A cold-shock protein from Clostridia offers a binder an awkward mix of chemistry. The face considered here displays aromatic rings among lysines, glutamates and other polar groups, so a partner has to cover greasy surface without stranding the charges beside it. No binding was measured: every structure and outcome below was computed.

The target sequence: MSEEKRVLTGAAGTVKWFNPEKGYGFITADDGTEYFIHYTGISIDGRKGYRFLKEKEVVKFDIGQNEKGSYATNVILA

The starting nanobody: QVQLQESGGGLVQAGGSLRLSCAASGTDLSSNIVGWYRQAPGKEREFVAAIIPNGITFYADSVKGRFTISRDNAKNTVYLQMNSLKPEDTAVYYCAVDDYKDATSDGFRYWGQGTQVTVSS

Structure prediction before any mutation:
């Protein structure tokens, strides 16, 4: 990653939805903000290499930010 | 009425390059999640690359560093630049679009017809 990137503070939230065929979904943070989550940002080791989420799962995640915007990353089950 | 048209596929030797285009009508791609997916014979369709409205891009591990997705808002077109092509990149490539604000967990809203990419060894 050659872009300036900040991974800010752990956040908590709930998976709004995730579609494995699309490879993405959205997380609703506890403050109500919705964040885009791409499967490459999921760090769920307990799923043995499967990178997907299910609706209503409670997650912890970081907010990745760069000059272009923000998104969810480092997503783990809480 | 949203319509997507892929172009730019073809036959290329390994190590070569191709640039795919996805031109849209009936929607503004800059307000959408736009993805490239591919399907080889006998395999499930797989994710290749995506760009979201704020311009952030994502790539499958198998193509990272070789493929670049980009968007030209003036032409309402998304591109996939494919470099260092390998025989395993052989597939039909599809662009797909979801409305960022209306995206749901249901199947993809809109798909193109696909363009064939064949990489010979």
């Amino acid at each position: 990653m050659s872009e300036e990137k900040r991974v800010l503070t752990g956040a908590a939230g709930t998976v709004k939805w995730f579609n494995p065929e699309k490879g993405y979904g959205f997380i609703t943070a506890d403050d109500g903000t919705e964040y885009f989550i791409h499967y490459t940002g999921i760090s769920i080791d307990g799923r043995k290499g499967y990178r997907f989420l299910k609706e209503k799962e409670v997650v912890k995640f970081d907010i990745g930010q760069n000059e272009k915007g923000s998104y969810a990353t480092n997503v783990i089950l809480a | 009425q949203v319509q997507l048209q892929e172009s730019g596929g073809g036959l290329v030797q390994a190590g070569g390059s191709l640039r795919l285009s996805c031109a849209a009508s009936g929607t503004d791609l800059s307000s959408n999640i736009v993805g490239w997916y591919r399907q080889a014979p006998g395999k499930e369709r797989e994710f290749v690359a995506a760009i979201i409205p704020n311009g952030i891009t994502f790539y499958a591990d198998s193509v990272k560093g070789r493929f670049t997705i980009s968007r030209d808002n003036a032409k309402n077109t998304v591109y996939l630049q494919m470099n260092s092509l390998k025989p395993e990149d052989t597939a039909v490539y599809y662009c797909a679009v979801d409305d960022y604000k209306d995206a749901t967990s249901d199947g993809f809203r809109y798909w193109g017809q696909g363009t064939q990419v064949t990489v010979s060894s």

Residues are numbered sequentially along each chain, not by an antibody scheme. Every substitution was made in the nanobody, on the running best, which at first was the starting design.

## Design 1: positions 54, 58 and 104

The first design combined Asn54→Phe + Phe58→Tyr + Thr104→Asn. In CDR2, Asn54 had rested against target Lys68 and Gly69, and Phe58 against target Phe36, His38 and Tyr71. In CDR3, the backbone of Thr104 had hydrogen-bonded to target Lys22. The variant was predicted to bind far worse. No reliable pose emerged, and the blame could not be assigned to any one substitution.

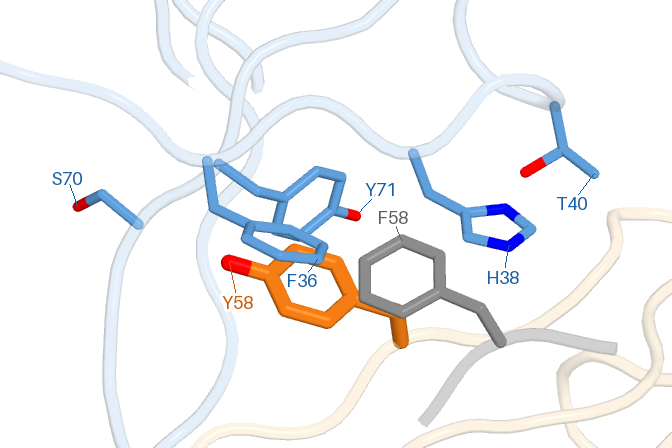
Phe58→Tyr near target Phe36, His38 and Tyr71, with the old side chain gray, the new one orange and target residues blue. Only one of the repeated predictions is pictured each time, with dashes for its possible hydrogen bonds; the description keeps to bonds found in a majority of the models.

## Design 2: position 52

Ile52→Leu altered a CDR2 residue that lay against target Phe36. It scored far below the running best, and its placement on the target became uncertain. The two side chains are equally large and similarly greasy, so the fit probably depended on isoleucine's branching close to the backbone.

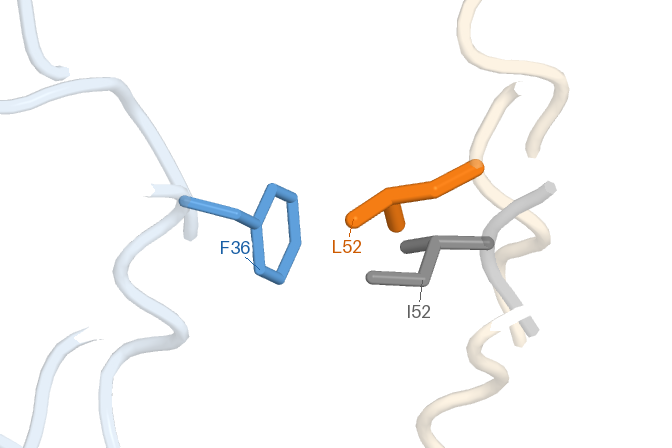
Ile52→Leu beside target Phe36.

## Design 3: position 105

Ser105→Pro changed a CDR3 residue that touched target Trp17 and hydrogen-bonded through its backbone to target Asn19. This design was predicted to bind better and became the running best. Proline kept both contacts, and the backbone of nanobody Ala103 gained a hydrogen bond to Trp17. The rigid ring may have held the loop in a shape suited to the tryptophan.

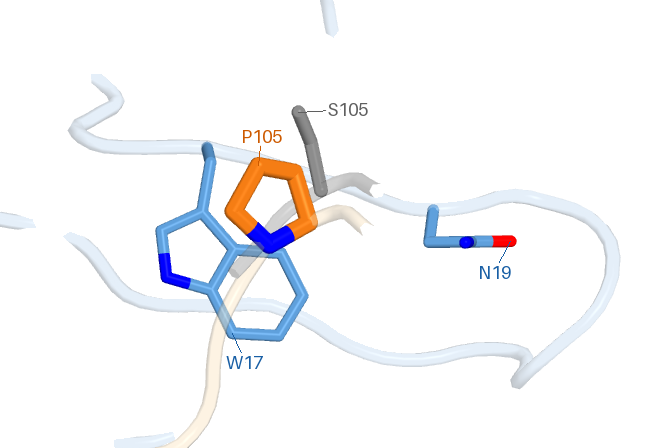
Ser105→Pro with target Trp17 and Asn19.

## Design 4: position 103

Ala103→Gly removed the methyl group from a residue that both leaned on target Trp17 and made a backbone hydrogen bond to it. The result was expected to be a much weaker binder. It had no dependable pose, perhaps because glycine let the loop move too freely.

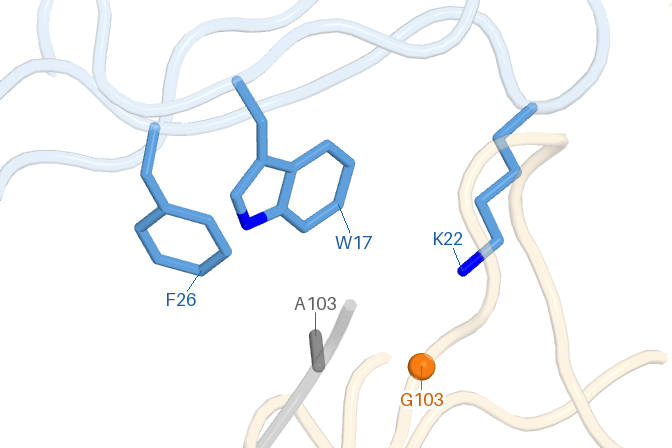
Ala103→Gly, overlaid on the earlier pose, with target Trp17, Lys22 and Phe26.

## Design 5: position 106

Asp106→Leu replaced a CDR3 residue whose backbone hydrogen-bonded to target Asn19 and Lys22. The substitution was predicted to destabilize the complex greatly, leaving no trustworthy pose. Although the bonds came from the backbone, a polar, acidic side chain may have helped the loop present them.

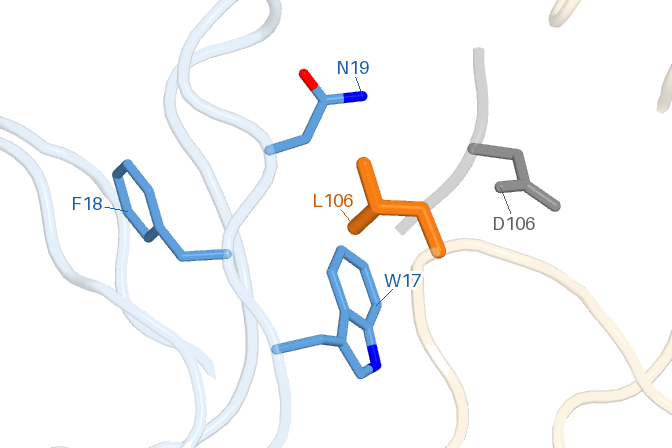
Asp106→Leu near target Trp17, Phe18 and Asn19.

## Design 6: position 58

Phe58→Leu took away the ring that sat against target Phe36, His38 and Tyr71. This was a far poorer predicted binder, and it could not be placed with confidence. Leucine is hydrophobic too, but probably lacked the breadth and flatness to span that aromatic cluster.

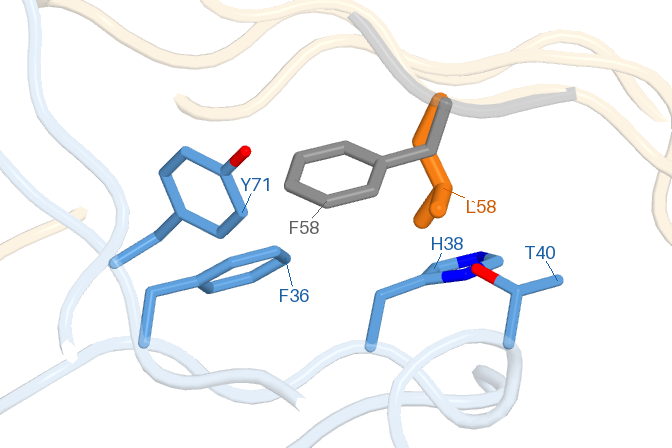
Phe58→Leu, overlaid on the earlier pose, with target Phe36, His38 and Tyr71.

## Design 7: position 98

Asp98→Lys reversed a CDR3 charge. The aspartate had formed a salt bridge with target Lys22 while touching and hydrogen-bonding to target Tyr24. The variant scored far below the running best. No clear pose remained; lysine would be expected to repel Lys22 and could not accept a hydrogen bond from the tyrosine.

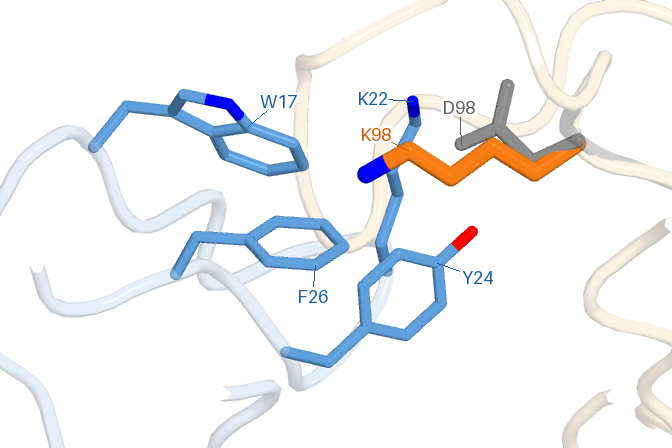
Asp98→Lys, overlaid on the earlier pose, with target Lys22 and Tyr24.

## Design 8: positions 101 to 103

Lys101→Asp + Asp102→Arg + Ala103→Ser rewrote a stretch of CDR3. Only Ala103 had made steady contact, with target Trp17. Together the substitutions were predicted to stabilize the complex, and all were carried forward.

Arg102 now lay on target Phe26, hydrogen-bonded through its backbone to target Lys16, and engaged target Glu34 with a salt bridge and a hydrogen bond to that residue's backbone. Asp101 and Ser103 only grazed the target. Nanobody Ile33 lost contact with Phe26, and nanobody Tyr37 with target Lys22. Arginine was a plausible contributor, but this design did not isolate it.

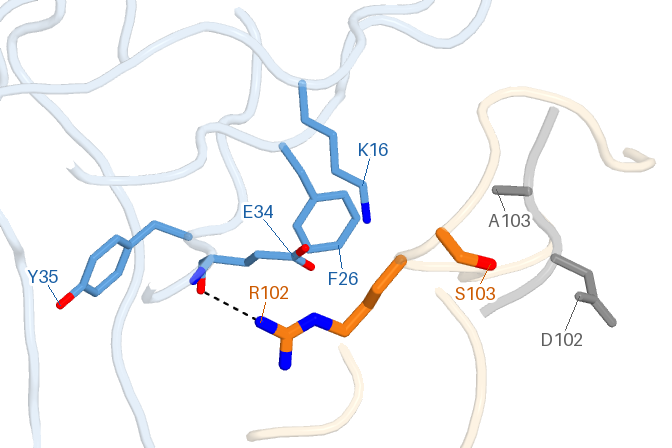
Asp102→Arg + Ala103→Ser with target Lys16, Phe26 and Glu34, the old binder overlaid on the new pose.

## Design 9: position 102

Arg102→Asn put a short, neutral side chain where arginine had met target Lys16, Phe26 and Glu34. Predicted binding was far worse. Of those partners asparagine kept only Phe26, and small gains elsewhere, including a restored bond from nanobody Tyr37 to target Lys22, did not compensate. Length and positive charge both seemed useful here.

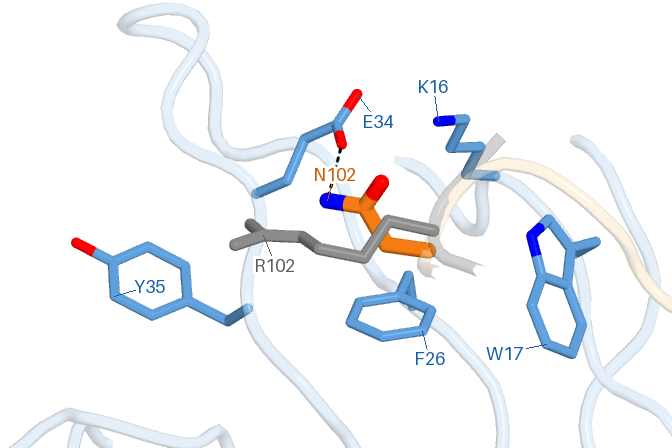
Arg102→Asn with target Lys16, Phe26 and Glu34.

## Design 10: position 109

Arg109→Lys kept the charge of a CDR3 residue that rested against target Lys22. It was expected to be a weaker binder. Lysine made no lasting contact, and nanobody Arg102 let go of target Lys16 and Phe26, although Tyr37 and Asn54 of the nanobody regained contacts. Arginine's broad, flat tip may have helped seat the whole loop.

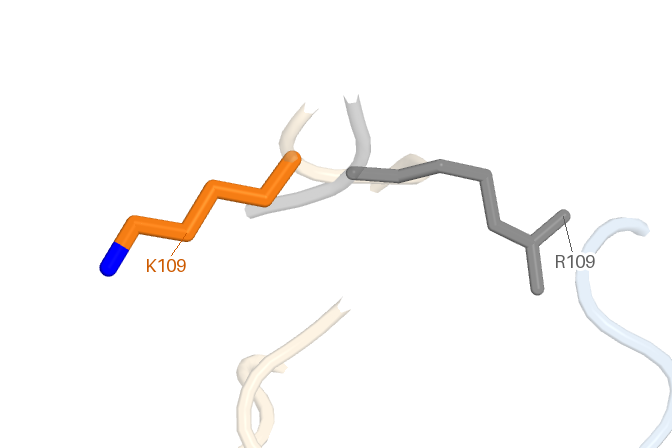
Arg109→Lys, the old binder overlaid on the new pose, with no target residue close enough to draw.

## Design 11: position 102

Arg102→Asp returned the original residue to a position now in contact with target Lys16, Phe26 and Glu34. The design scored far below the running best. Its pose was unresolved, but trading a salt bridge for an acid near Glu34 offered a likely explanation.

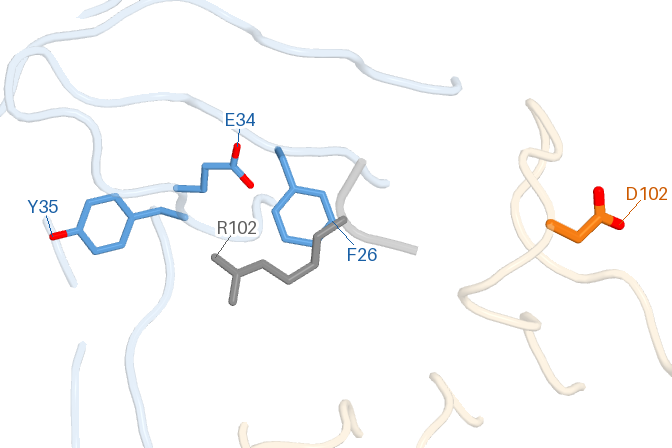
Arg102→Asp, overlaid on the earlier pose, with target Phe26, Glu34 and Tyr35.

## Design 12: position 103

Ser103→Phe enlarged a residue that merely brushed target Lys16 and Trp17. The variant was predicted to bind worse. The ring did settle against Lys16, so added contact was not enough. With the glycine result, this suggested that the loop preferred a small side chain to either a bulky one or none.

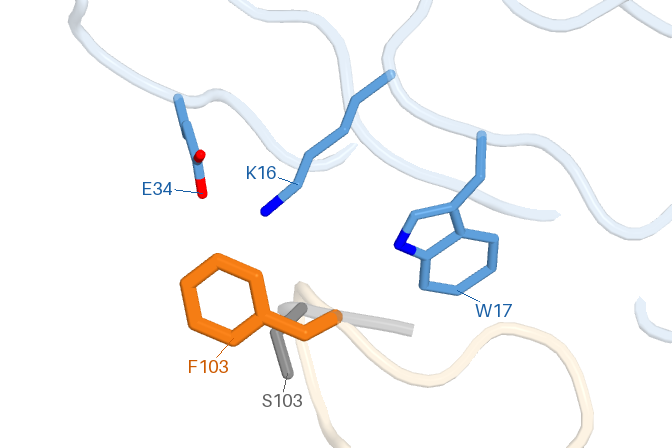
Ser103→Phe with target Lys16, Trp17 and Glu34.

## Design 13: position 108

Phe108→Glu swapped a ring for an acid at a CDR3 position that by now scarcely reached target Lys22. It scored above the running best and took its place. Glutamate was just as peripheral, and nanobody Tyr100 lost contact with target Phe36, so the contacts did not explain the gain. Longer-range attraction to the target's lysines was one possibility.

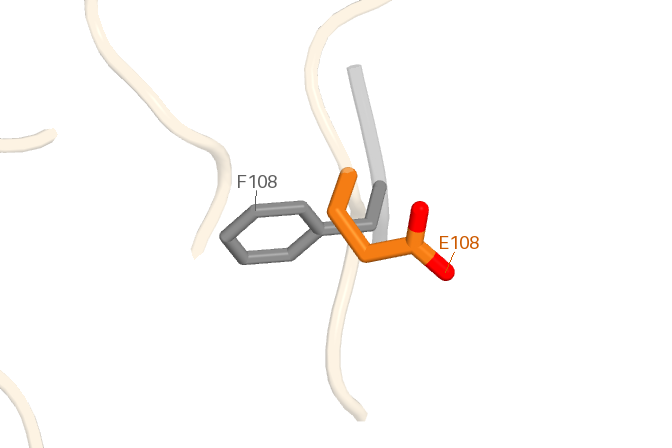
Phe108→Glu, with no target residue close enough to draw.

## Design 14: position 102

Arg102→Asp was tried again, now alongside Glu108. Here arginine lay on target Phe26 and made backbone hydrogen bonds to target Lys16 and Trp17, without the earlier salt bridge. The variant was a poorer predicted binder, though by less than before. Aspartate kept those contacts and nanobody Tyr100 regained target Phe36, but the new acid sat close to target Glu34, pointing to charge repulsion.

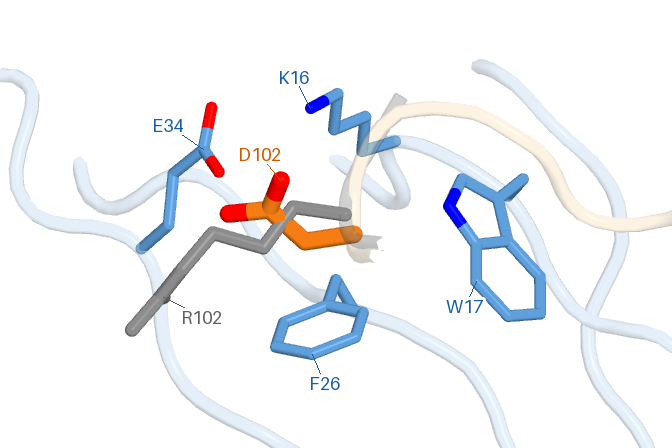
Arg102→Asp with target Lys16, Trp17, Phe26 and Glu34.

## Design 15: positions 59, 98 and 100

Tyr59→Ile + Asp98→Tyr + Tyr100→Ala spanned CDR2 and CDR3. Tyr59 had skimmed target Thr40, Asp98 had touched and hydrogen-bonded to target Tyr24, and Tyr100 had covered target Phe26. The combination was predicted to destabilize the complex severely. No credible pose was found, and losing either CDR3 contact could have contributed.

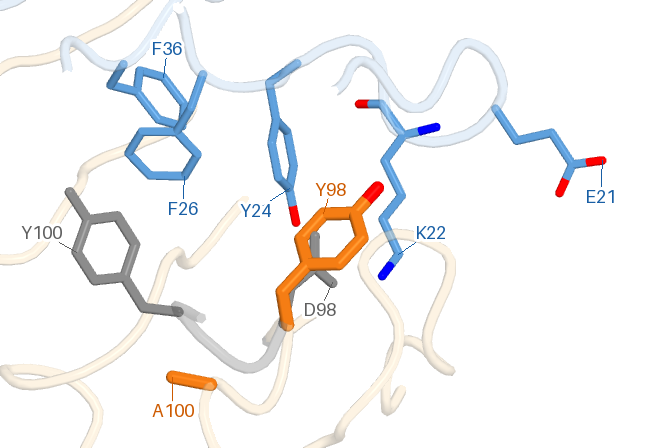
Asp98→Tyr + Tyr100→Ala, overlaid on the earlier pose, with target Lys22, Tyr24 and Phe26.

## Design 16: positions 59, 107 and 109

Next came Tyr59→Asp + Gly107→Phe + Arg109→Thr. Tyr59 had lightly touched target Thr40, while target Lys22 had met both the backbone of Gly107 and Arg109. A much weaker binder was expected from this set.

Phe107 reached target Trp17, Lys22 and Tyr24, and nanobody Asp61 gained a salt bridge to target Arg51. However, the backbone bonds from nanobody positions 105 and 107 to Lys22 disappeared, and Thr109 hardly touched it. The looser hold on Lys22 may have outweighed the gains, though no single substitution could be blamed.

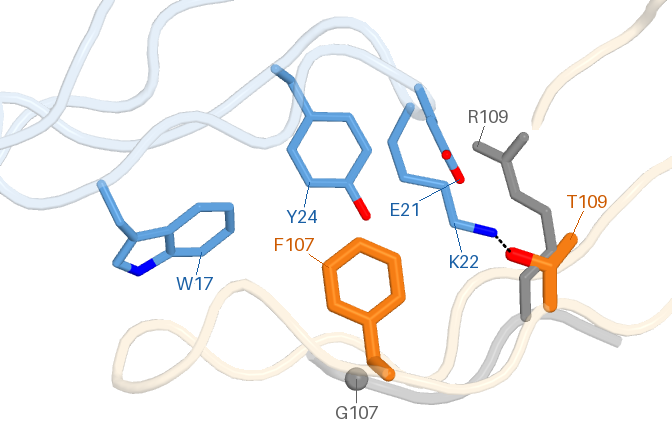
Gly107→Phe + Arg109→Thr with target Trp17, Lys22 and Tyr24.

## Design 17: position 106

Asp106→Glu lengthened a residue that by this stage only grazed target Lys22. Predicted binding was essentially unchanged, and the running best kept its aspartate. Glutamate was equally marginal at the interface. Given the earlier leucine result, polarity or charge probably mattered more than length.

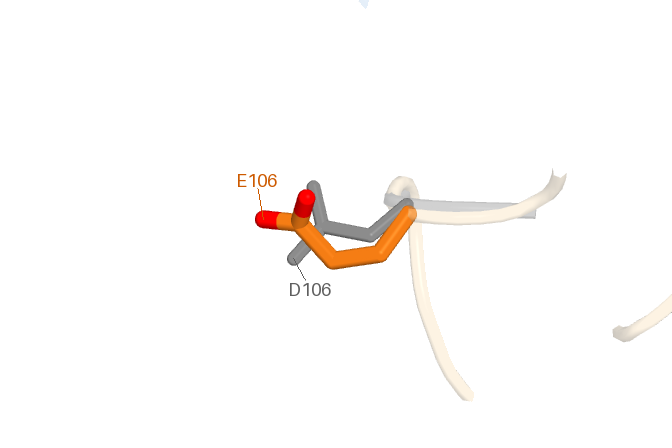
Asp106→Glu, with no target residue close enough to draw.

## Design 18: positions 56, 98 and 104

Ile56→Tyr + Asp98→Ile + Thr104→Ser were made together. Ile56, in CDR2, had sat against target Gly69 and Tyr71, Asp98 had bonded to target Tyr24, and Thr104 had brushed target Trp17. The design scored far below the running best and had no well-defined pose. Crowding at 56 or the lost hydrogen bond at 98 might have been responsible.

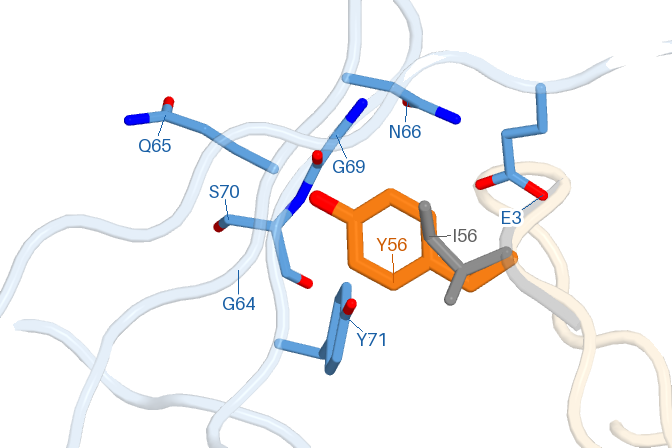
Ile56→Tyr, overlaid on the earlier pose, with target Asn66, Gly69 and Tyr71.

## Design 19: position 102

Arg102→Lys exchanged one long, basic side chain for another, where arginine lay on target Phe26 and bonded through its backbone to target Lys16 and Trp17. It scored about level with the running best, which was retained. Lysine preserved all these contacts, suggesting that a long, positive side chain sufficed in this background.

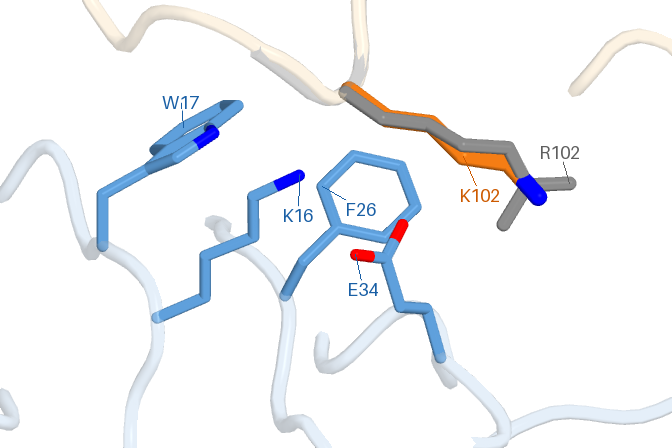
Arg102→Lys with target Lys16, Trp17, Phe26 and Glu34.

## What this target asks of a binder

The best design overall carried Lys101→Asp + Asp102→Arg + Ala103→Ser + Ser105→Pro + Phe108→Glu, all in CDR3. It was predicted to bind far better than the start, with a confidently modelled interface.

Its sequence: QVQLQESGGGLVQAGGSLRLSCAASGTDLSSNIVGWYRQAPGKEREFVAAIIPNGITFYADSVKGRFTISRDNAKNTVYLQMNSLKPEDTAVYYCAVDDYDRSTPDGERYWGQGTQVTVSS

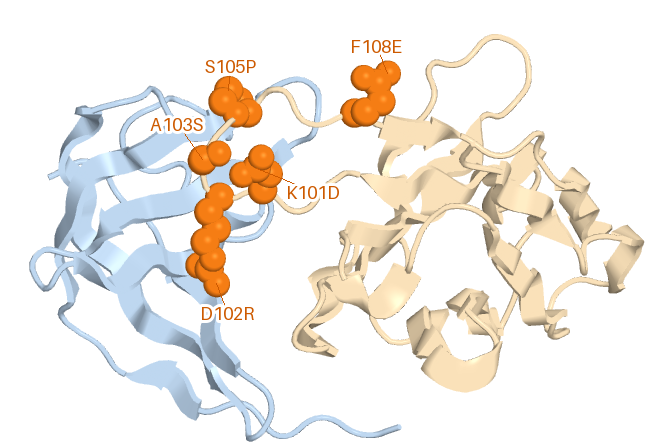
The final complex, with the target pale blue, the nanobody pale orange and the side chains that differ from the start as orange spheres.

The predictions favored closely fitted hydrophobic side chains over the target's rings: nanobody Ile52 on target Phe36, and Phe58 across target Phe36, His38 and Tyr71. Nanobody Ile33, Phe47, Ile56 and Tyr100 extended this cover, though none was tested alone.

In CDR3, they favored Asp98 facing target Tyr24, arginine or lysine at 102 over target Phe26 and near Glu34, a small residue at 103, and Pro105 against target Trp17. Around target Lys22, they favored acids at nanobody positions 106 and 108, arginine at 109, and intact backbone hydrogen bonds from 105 and 107.

The predictions argued against leucine at 52, 58 or 106, a positive charge at 98, a short neutral or acidic residue at 102, and glycine or a bulky ring at 103. Shape and charge appeared to count for more than added contact.